Researcher: How does a nanobody grip a helical surface where acidic side chains surround a patch of small and hydrophobic residues? The target is a tetratricopeptide repeat protein from Phycisphaerae.

Target sequence: MSERIEQLQKLLETDPNDPFCLYGLAQEYGKEDDHEQAVAWYDRTLEADANYCYAYYHKAKSLDELDRTEEARETLERGIERAQAVGDEKALGELAGYLDALT

Starting nanobody: QVQLQESGGGLVQPGGSLRLSCIASGRTSSLSFMGWFRQVPGKERTFVSGILWRSGLTYYVNSVKGRFTISRDRAKNTVYLQMNSLKPEDTAVYYCAAYDSRSERFYWGQGTQVTVSS

Predicted structure:
């Protein structure tokens, strides 16, 4: 059992919708190769903050690892839309670059 | 390492059309996205339109959908923006942008002025 996952879950007891903690939890599950849980926690991150642009990127990576490639493309397209809407040029480029590599 | 050269800007009446071009040169083998941003003096640069280099998928800000069309010619390393039904609010300096996946950075052109006078 990951000690970091337990720590993040305890922090979420105090603030269940903190997108930074939700994102961190998703990343920890990704490091454990539990991509199903990673995707679920990236979804929770995006529910809390739809403009968390890097959550789209890393959710797509986990989806791709699960061989859910069409969902990964859709996720990246959503991320591109959000990145351009909020003016995050760096995220826009990284999301677009990944989507282009998947095609 | 990537140079971008825009052309096609100018002065046009409302309702008119212009076609912007941007040629990429230098180390272009890793370009994954090209597009256009625009800037009004005193405001931040904003996205207009972009195209994924390999797939050809296109993106537009809502205010230009149906009026602007982006396209590319991969053999010429060129992206185009066809701008129809131009409005005074389209007046801006238009910058070509290209994202290089190898260096993980955008390259920018010098900009071309588009002026729509009422």
């Amino acid at each position: 059992m990951s000690e970091r996952i337990e720590q993040l879950q305890k922090l979420l007891e105090t603030d269940p919708n903190d997108p930074f903690c939700l994102y961190g939890l998703a990343q920890e599950y990704g490091k454990e190769d539990d991509h199903e849980q990673a995707v679920a926690w990236y979804d929770r991150t995006l529910e809390a903050d739809a403009n968390y642009c890097y959550a789209y990127y890393h959710k797509a990576k986990s989806l791709d690892e699960l061989d859910r490639t069409e969902e990964a493309r859709e996720t990246l397209e959503r991320g591109i839309e959000r990145a351009q809407a909020v003016g995050d040029e760096k995220a826009l480029g990284e999301l677009a670059g990944y989507l282009d590599a998947l095609t | 390492q990537v140079q971008l050269q825009e052309s096609g800007g100018g002065l046009v009446q409302p309702g008119g059309s212009l076609r912007l071009s941007c040629i990429a040169s230098g180390r272009t083998s890793s370009l994954s996205f090209m597009g256009w941003f625009r800037q009004v003096p005193g405001k931040e640069r904003t996205f207009v339109s972009g195209i994924l280099w390999r797939s050809g998928l296109t993106y537009y800000v809502n205010s230009v959908k149906g009026r602007f069309t982006i396209s590319r010619d991969r053999a010429k390393n060129t992206v185009y923006l066809q701008m129809n039904s131009l409005k005074p609010e389209d007046t801006a300096v238009y910058y070509c942008a290209a994202y290089d996946s190898r260096s993980e950075r955008f390259y920018w052109g010098q900009g071309t002025q588009v002026t729509v006078s009422s």

Modeller: It has to cover the nonpolar patch while accommodating the charges. All structures and outcomes here are computed predictions, untested by experiment. Numbering is sequential along each chain, with no antibody scheme. At the start, the binder's CDR2 lies near target D100 and its CDR3 over G93, while framework residues meet E89 and L92.

Researcher: Take the binder mutations L57→N and F106→R. In CDR2, L57 grazes target E77, and in CDR3, F106 rests on E89 and G93.

Modeller: The variant ranks far worse and has no reliable pose. Arginine might suit E89, but it probably covers G93 less well than a flat ring. Either mutation could be responsible.

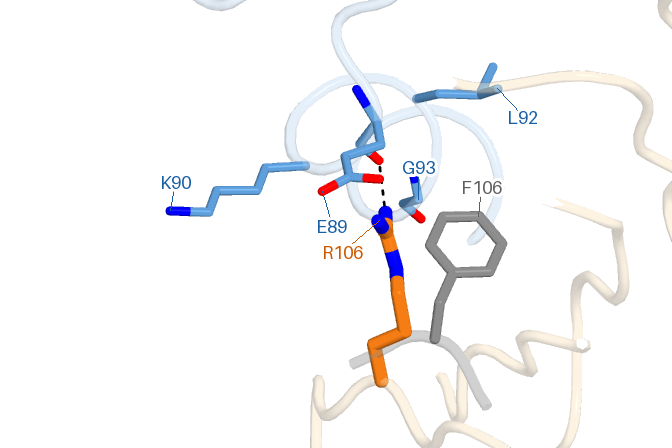
F106→R near target E89, K90, L92 and G93, with the old side chain gray, the new one orange and target residues blue. These views use one predicted model apiece and draw its polar contacts as dashes; the text follows the consensus of the predictions, so the two can differ.

Researcher: What about S55→A with E104→N? Binder S55 has a backbone hydrogen bond to target D100 and touches T103, while E104 has no steady partner.

Modeller: The predicted effect is positive, so this becomes the parent sequence. A55 keeps both contacts, suggesting the hydroxyl is dispensable, and N104 brushes target K90. Removing a negative charge near an acidic surface may help, though neither mutation is isolated.

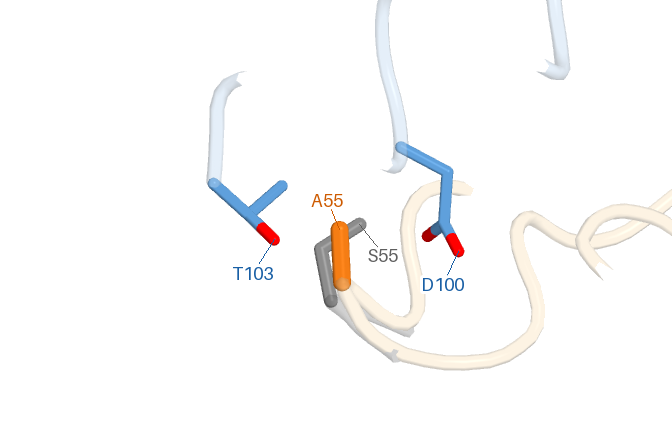
S55→A beside target D100 and T103.

Researcher: And F33→V with Y99→T? F33 in CDR1 sits against target A96, and Y99 in CDR3 against G93 and E94.

Modeller: This is a much poorer predicted binder, with no dependable placement. Glycine and alanine leave the helix surface shallow, and short branched side chains probably cannot cover it as the rings do.

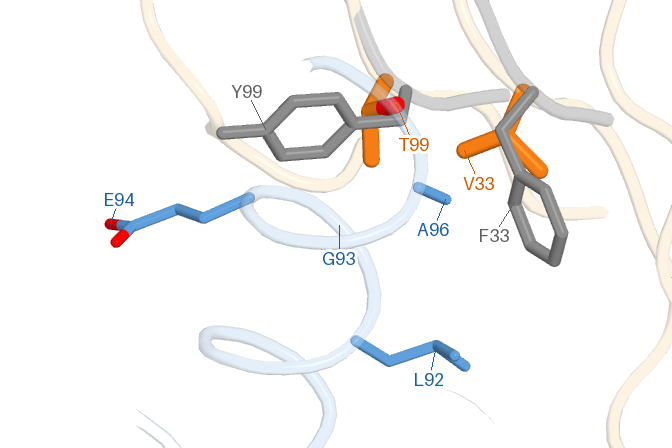
Y99→T and F33→V facing target L92, G93, E94 and A96.

Researcher: In CDR2, L52 contacts target A96, L99 and D100, and Y59 leans on I80. What do L52→Q and Y59→I do?

Modeller: They are predicted to diminish binding sharply, leaving the pose uncertain. Glutamine puts a polar amide on a largely nonpolar patch, and isoleucine has less reach than tyrosine. Either could be costly.

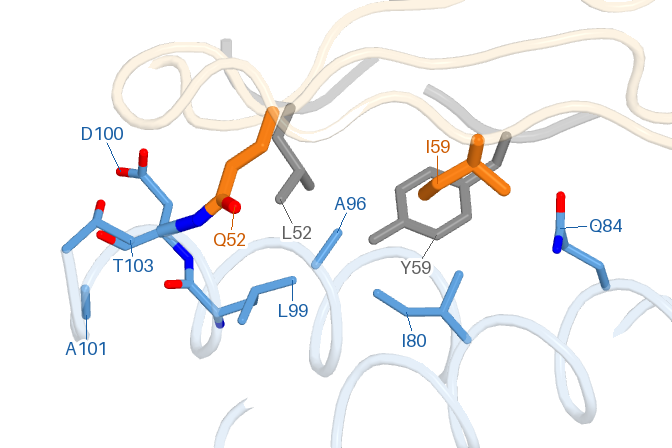
L52→Q and Y59→I near target I80, A96, L99 and D100.

Researcher: Suppose Y99→S comes with S101→L. Y99 covers target G93 and E94, and S101 just reaches G97.

Modeller: The predicted effect is strongly negative, and no convincing complex forms. A leucine nearby apparently cannot replace the lost ring, and may bring trouble of its own.

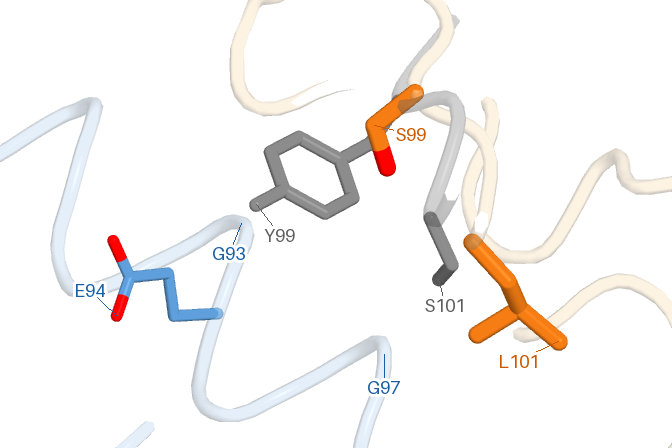
S101→L and Y99→S near target G93, E94 and G97, with the variant laid onto the parent's pose.

Researcher: How about Y99→S with F106→L? Both original rings touch target G93, with Y99 also on E94 and F106 on E89.

Modeller: That ranks far below the parent, without a trustworthy pose. Glycine has no side chain, so a ring can lie close against the helix there, and this variant gives up two such rings.

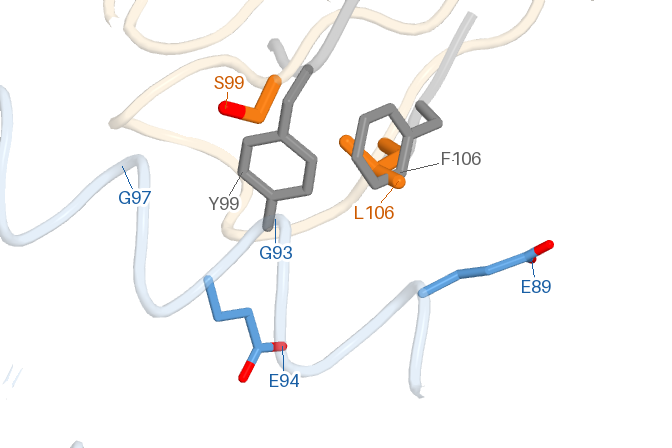
F106→L and Y99→S near target E89, G93, E94 and G97.

Researcher: Consider Y59→F and Y99→L, where Y59 meets target I80 and Y99 meets G93 and E94.

Modeller: Predicted binding falls steeply, and the placement is unresolved. Hydrophobicity alone may be insufficient at 99, although the missing hydroxyl at 59 could also matter.

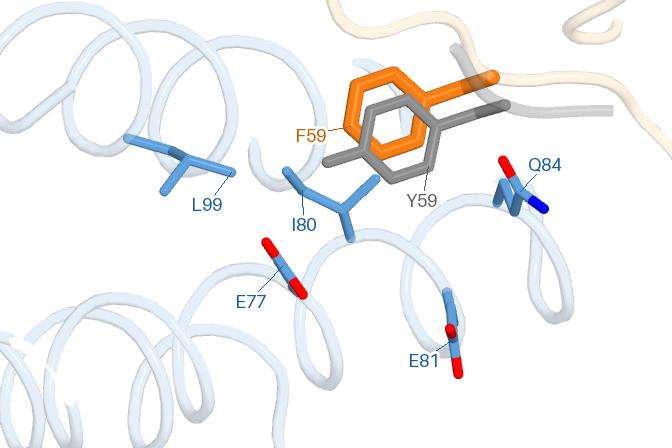
Y59→F among target E77, I80, E81, Q84 and L99.

Researcher: What happens with R54→N and L57→K? R54 touches target D100 and makes a backbone hydrogen bond to it, while L57 skims E77 and L99.

Modeller: The variant is a better predicted binder and becomes the parent sequence. N54 keeps the contacts with D100 and adds another hydrogen bond. K57 forms a salt bridge with E77, and binder Y59 now touches and hydrogen-bonds to that glutamate too. Pairing both acids more fully plausibly explains the gain, though the shares are unknown.

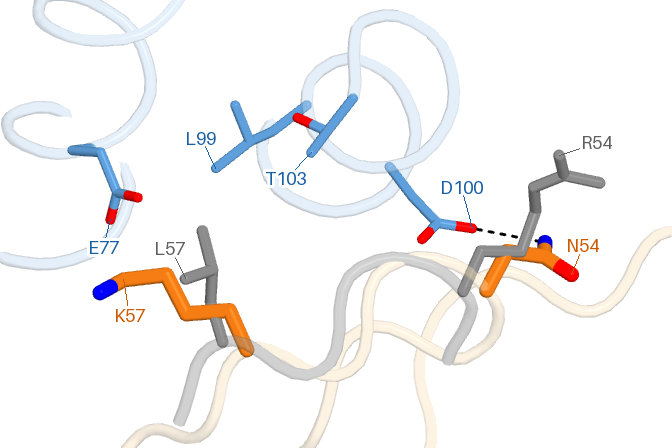
R54→N and L57→K with target E77, L99, D100 and T103.

Researcher: Then Y99→N with F106→V, replacing the rings that lie along target E89, G93 and E94?

Modeller: It ranks much worse, and no pose is credible. Both replacements are small, so the likely cost is again lost coverage around G93.

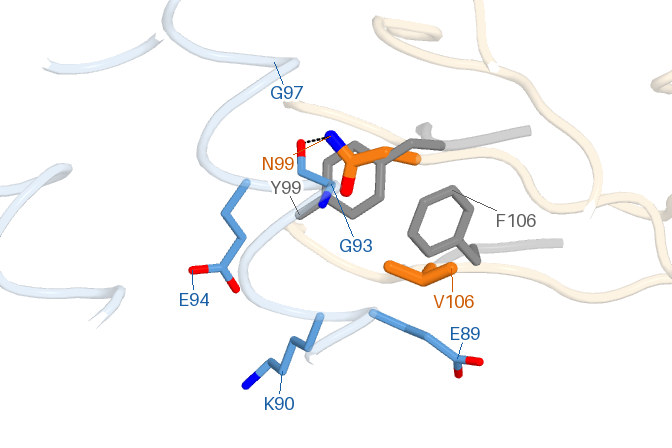
Y99→N and F106→V near target E89, K90, G93, E94 and G97.

Researcher: What of S32→R and Y99→W? S32 in CDR1 touches target D100, and Y99 still lies on G93 and E94.

Modeller: Together they are predicted to boost binding, and both enter the parent sequence. R32 stretches along G97, D100 and A101 and forms a salt bridge with D100. W99 keeps the tyrosine's contacts, reaches K90 and hydrogen-bonds to the backbone of G93. Binder N104 also gains contact and a hydrogen bond with E94. Charge pairing and a broader ring may both contribute.

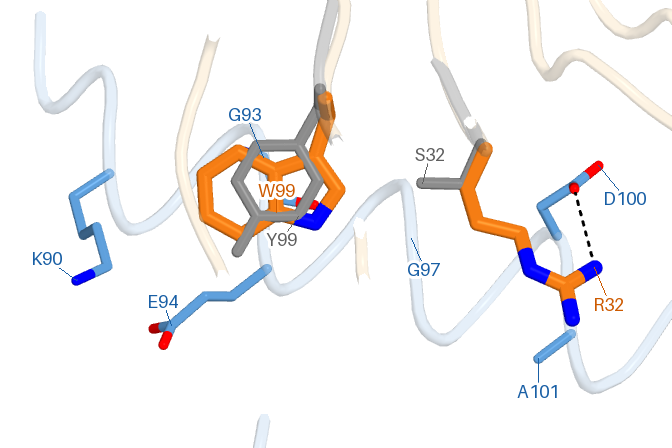
Y99→W and S32→R against target K90, G93, E94, G97, D100 and A101.

Researcher: Now R32→D and Y59→R. R32 holds that salt bridge to target D100, and Y59 bonds to E77 while touching I80.

Modeller: The result is a far poorer predicted binder with no settled pose. Aspartate would be expected to repel D100, and arginine at 59 may cover I80 less well than a ring.

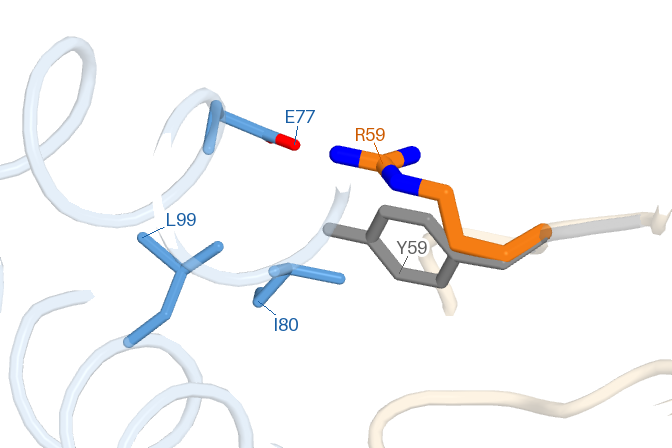
Y59→R near target E77, I80 and L99, with the variant laid onto the parent's pose.

Researcher: And L52→M with W99→D? L52 sits on target A96, L99 and D100, while W99 spans K90, G93 and E94.

Modeller: The predicted effect is heavily negative, with no reliable arrangement. Aspartate removes the ring and brings negative charge near E94. That could be enough by itself, so the result says little about methionine.

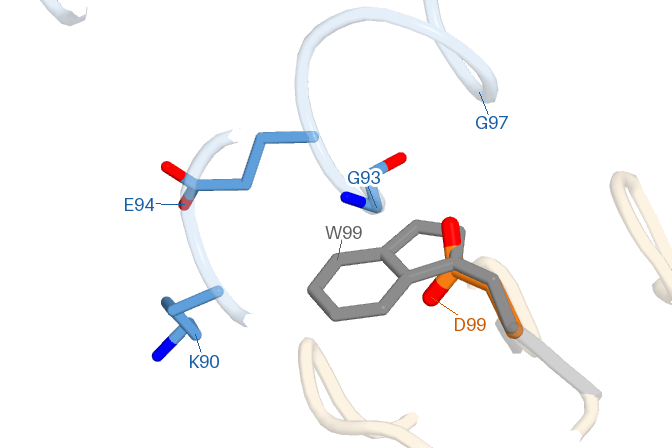
W99→D near target K90, G93, E94 and G97, with the variant laid onto the parent's pose.

Researcher: How do L52→H and K57→R fare? L52 contacts target A96, L99 and D100, and K57 pairs with E77.

Modeller: They rank far worse. Both new residues keep those contacts, but binder Y59 loses its hold on E77, and R32 no longer touches A101. Histidine may fit the nonpolar patch poorly and shift its neighbours, though the contacts only partly explain so large a drop.

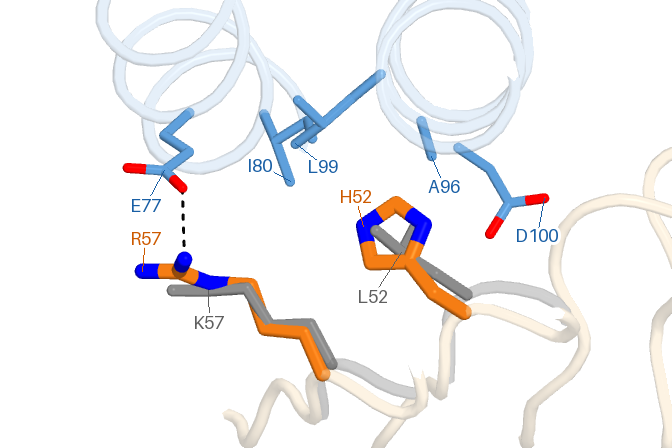
L52→H and K57→R with target E77, I80, A96, L99 and D100.

Researcher: What about W53→H and F106→K? W53 in CDR2 only grazes target D100, while F106 lies on E89 and G93.

Modeller: These are predicted to diminish binding greatly, and the pose becomes doubtful. As with arginine, a positive charge at 106 seems a poor substitute for the ring, but W53 could also be supporting its own loop.

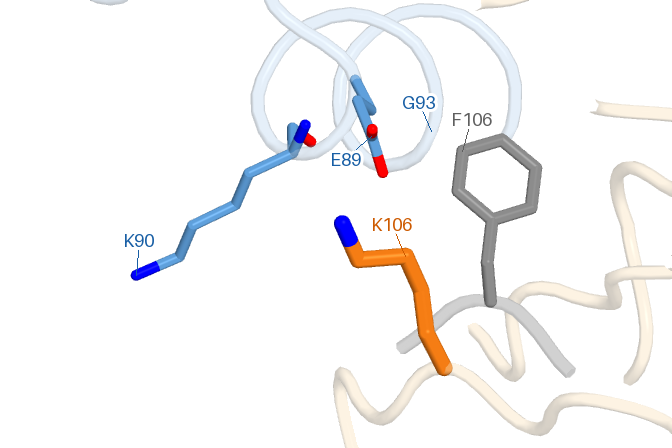
F106→K near target E89, K90 and G93.

Researcher: Suppose K57→R comes with F106→L, changing the partner of target E77 and the ring over E89 and G93.

Modeller: This ranks worse, though less drastically. R57 keeps the salt bridge, while L106 touches E89 but misses G93. Binder N104 loses some contact with E94, and framework F37 gains contact with L92. The exposed glycine is a plausible cause, though arginine may share the cost.

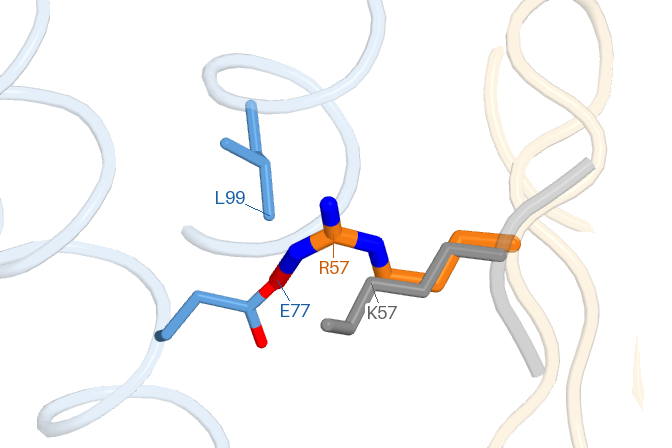
K57→R beside target E77 and L99.

Researcher: And R32→N with L52→Y? R32 runs along target G97, D100 and A101, and L52 meets A96, L99 and D100.

Modeller: The predicted effect is severely negative, with no convincing pose. Asparagine cannot make the salt bridge, and tyrosine may crowd a spot that leucine fits.

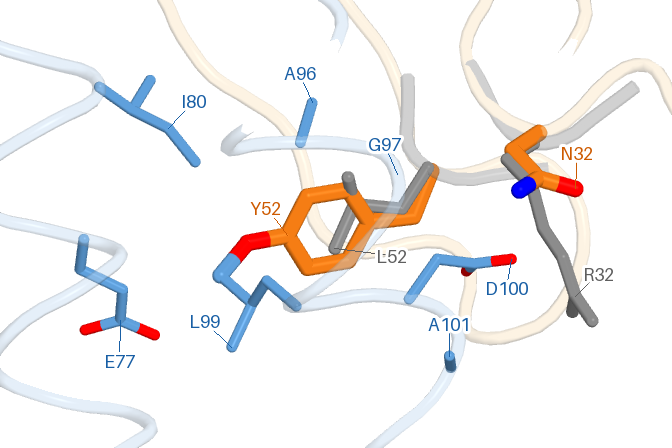
L52→Y and R32→N near target A96, G97, L99, D100 and A101.

Researcher: What do N104→M and F106→Y do? N104 touches and hydrogen-bonds to target E94, and F106 covers E89 and G93.

Modeller: The variant ranks about level with the parent, which is retained. M104 still touches E94 but loses the hydrogen bond. Y106 keeps the ring contacts and adds hydrogen bonds to the backbone of E89 and G93. The changes may offset each other, or each may matter little.

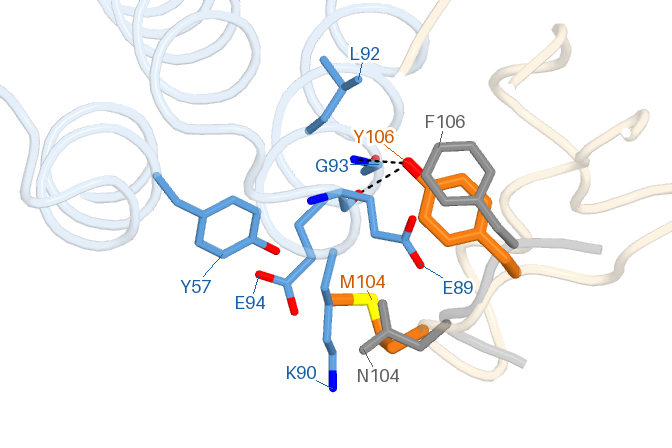
F106→Y and N104→M near target E89, K90, L92, G93 and E94.

Researcher: Which design comes out best overall?

Modeller: The one carrying S32→R, R54→N, S55→A, L57→K, Y99→W and E104→N. It ranks far better than the start, with a confidently predicted interface.

Final sequence: QVQLQESGGGLVQPGGSLRLSCIASGRTSSLRFMGWFRQVPGKERTFVSGILWNAGKTYYVNSVKGRFTISRDRAKNTVYLQMNSLKPEDTAVYYCAAWDSRSNRFYWGQGTQVTVSS

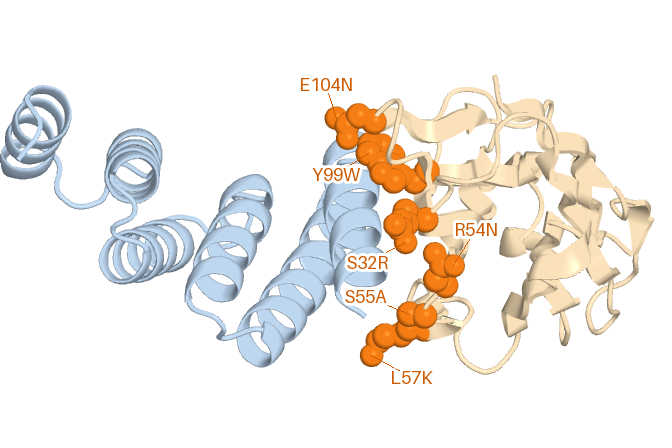
The final complex, with the target pale blue, the binder pale orange and side chains that differ from the start as orange spheres.

Researcher: So what does this target want from a binder?

Modeller: The predictions favor aromatic rings over the exposed helix at target G93, with tryptophan at binder position 99 and phenylalanine, or perhaps tyrosine, at 106. Beside them, the best design keeps F33 on L92 and A96, L52 on A96 and L99, and Y59 on I80 and E77. Its framework contributes too, with F47 on Q84 and L92, and F37, W108 and a salt bridge from R45 on E89.

Around that core, the predictions favor a partner for each acid: binder R32 and N54 for D100, K57 for E77, and a neutral residue such as N104 for E94. Alanine suffices at 55, where the hydrogen bond uses the backbone. They disfavor nonaromatic residues at 99 or 106, acidic side chains facing the target's acids, and polar or bulky replacements for L52. Because the mutations come in pairs, each preference for a single position remains an inference.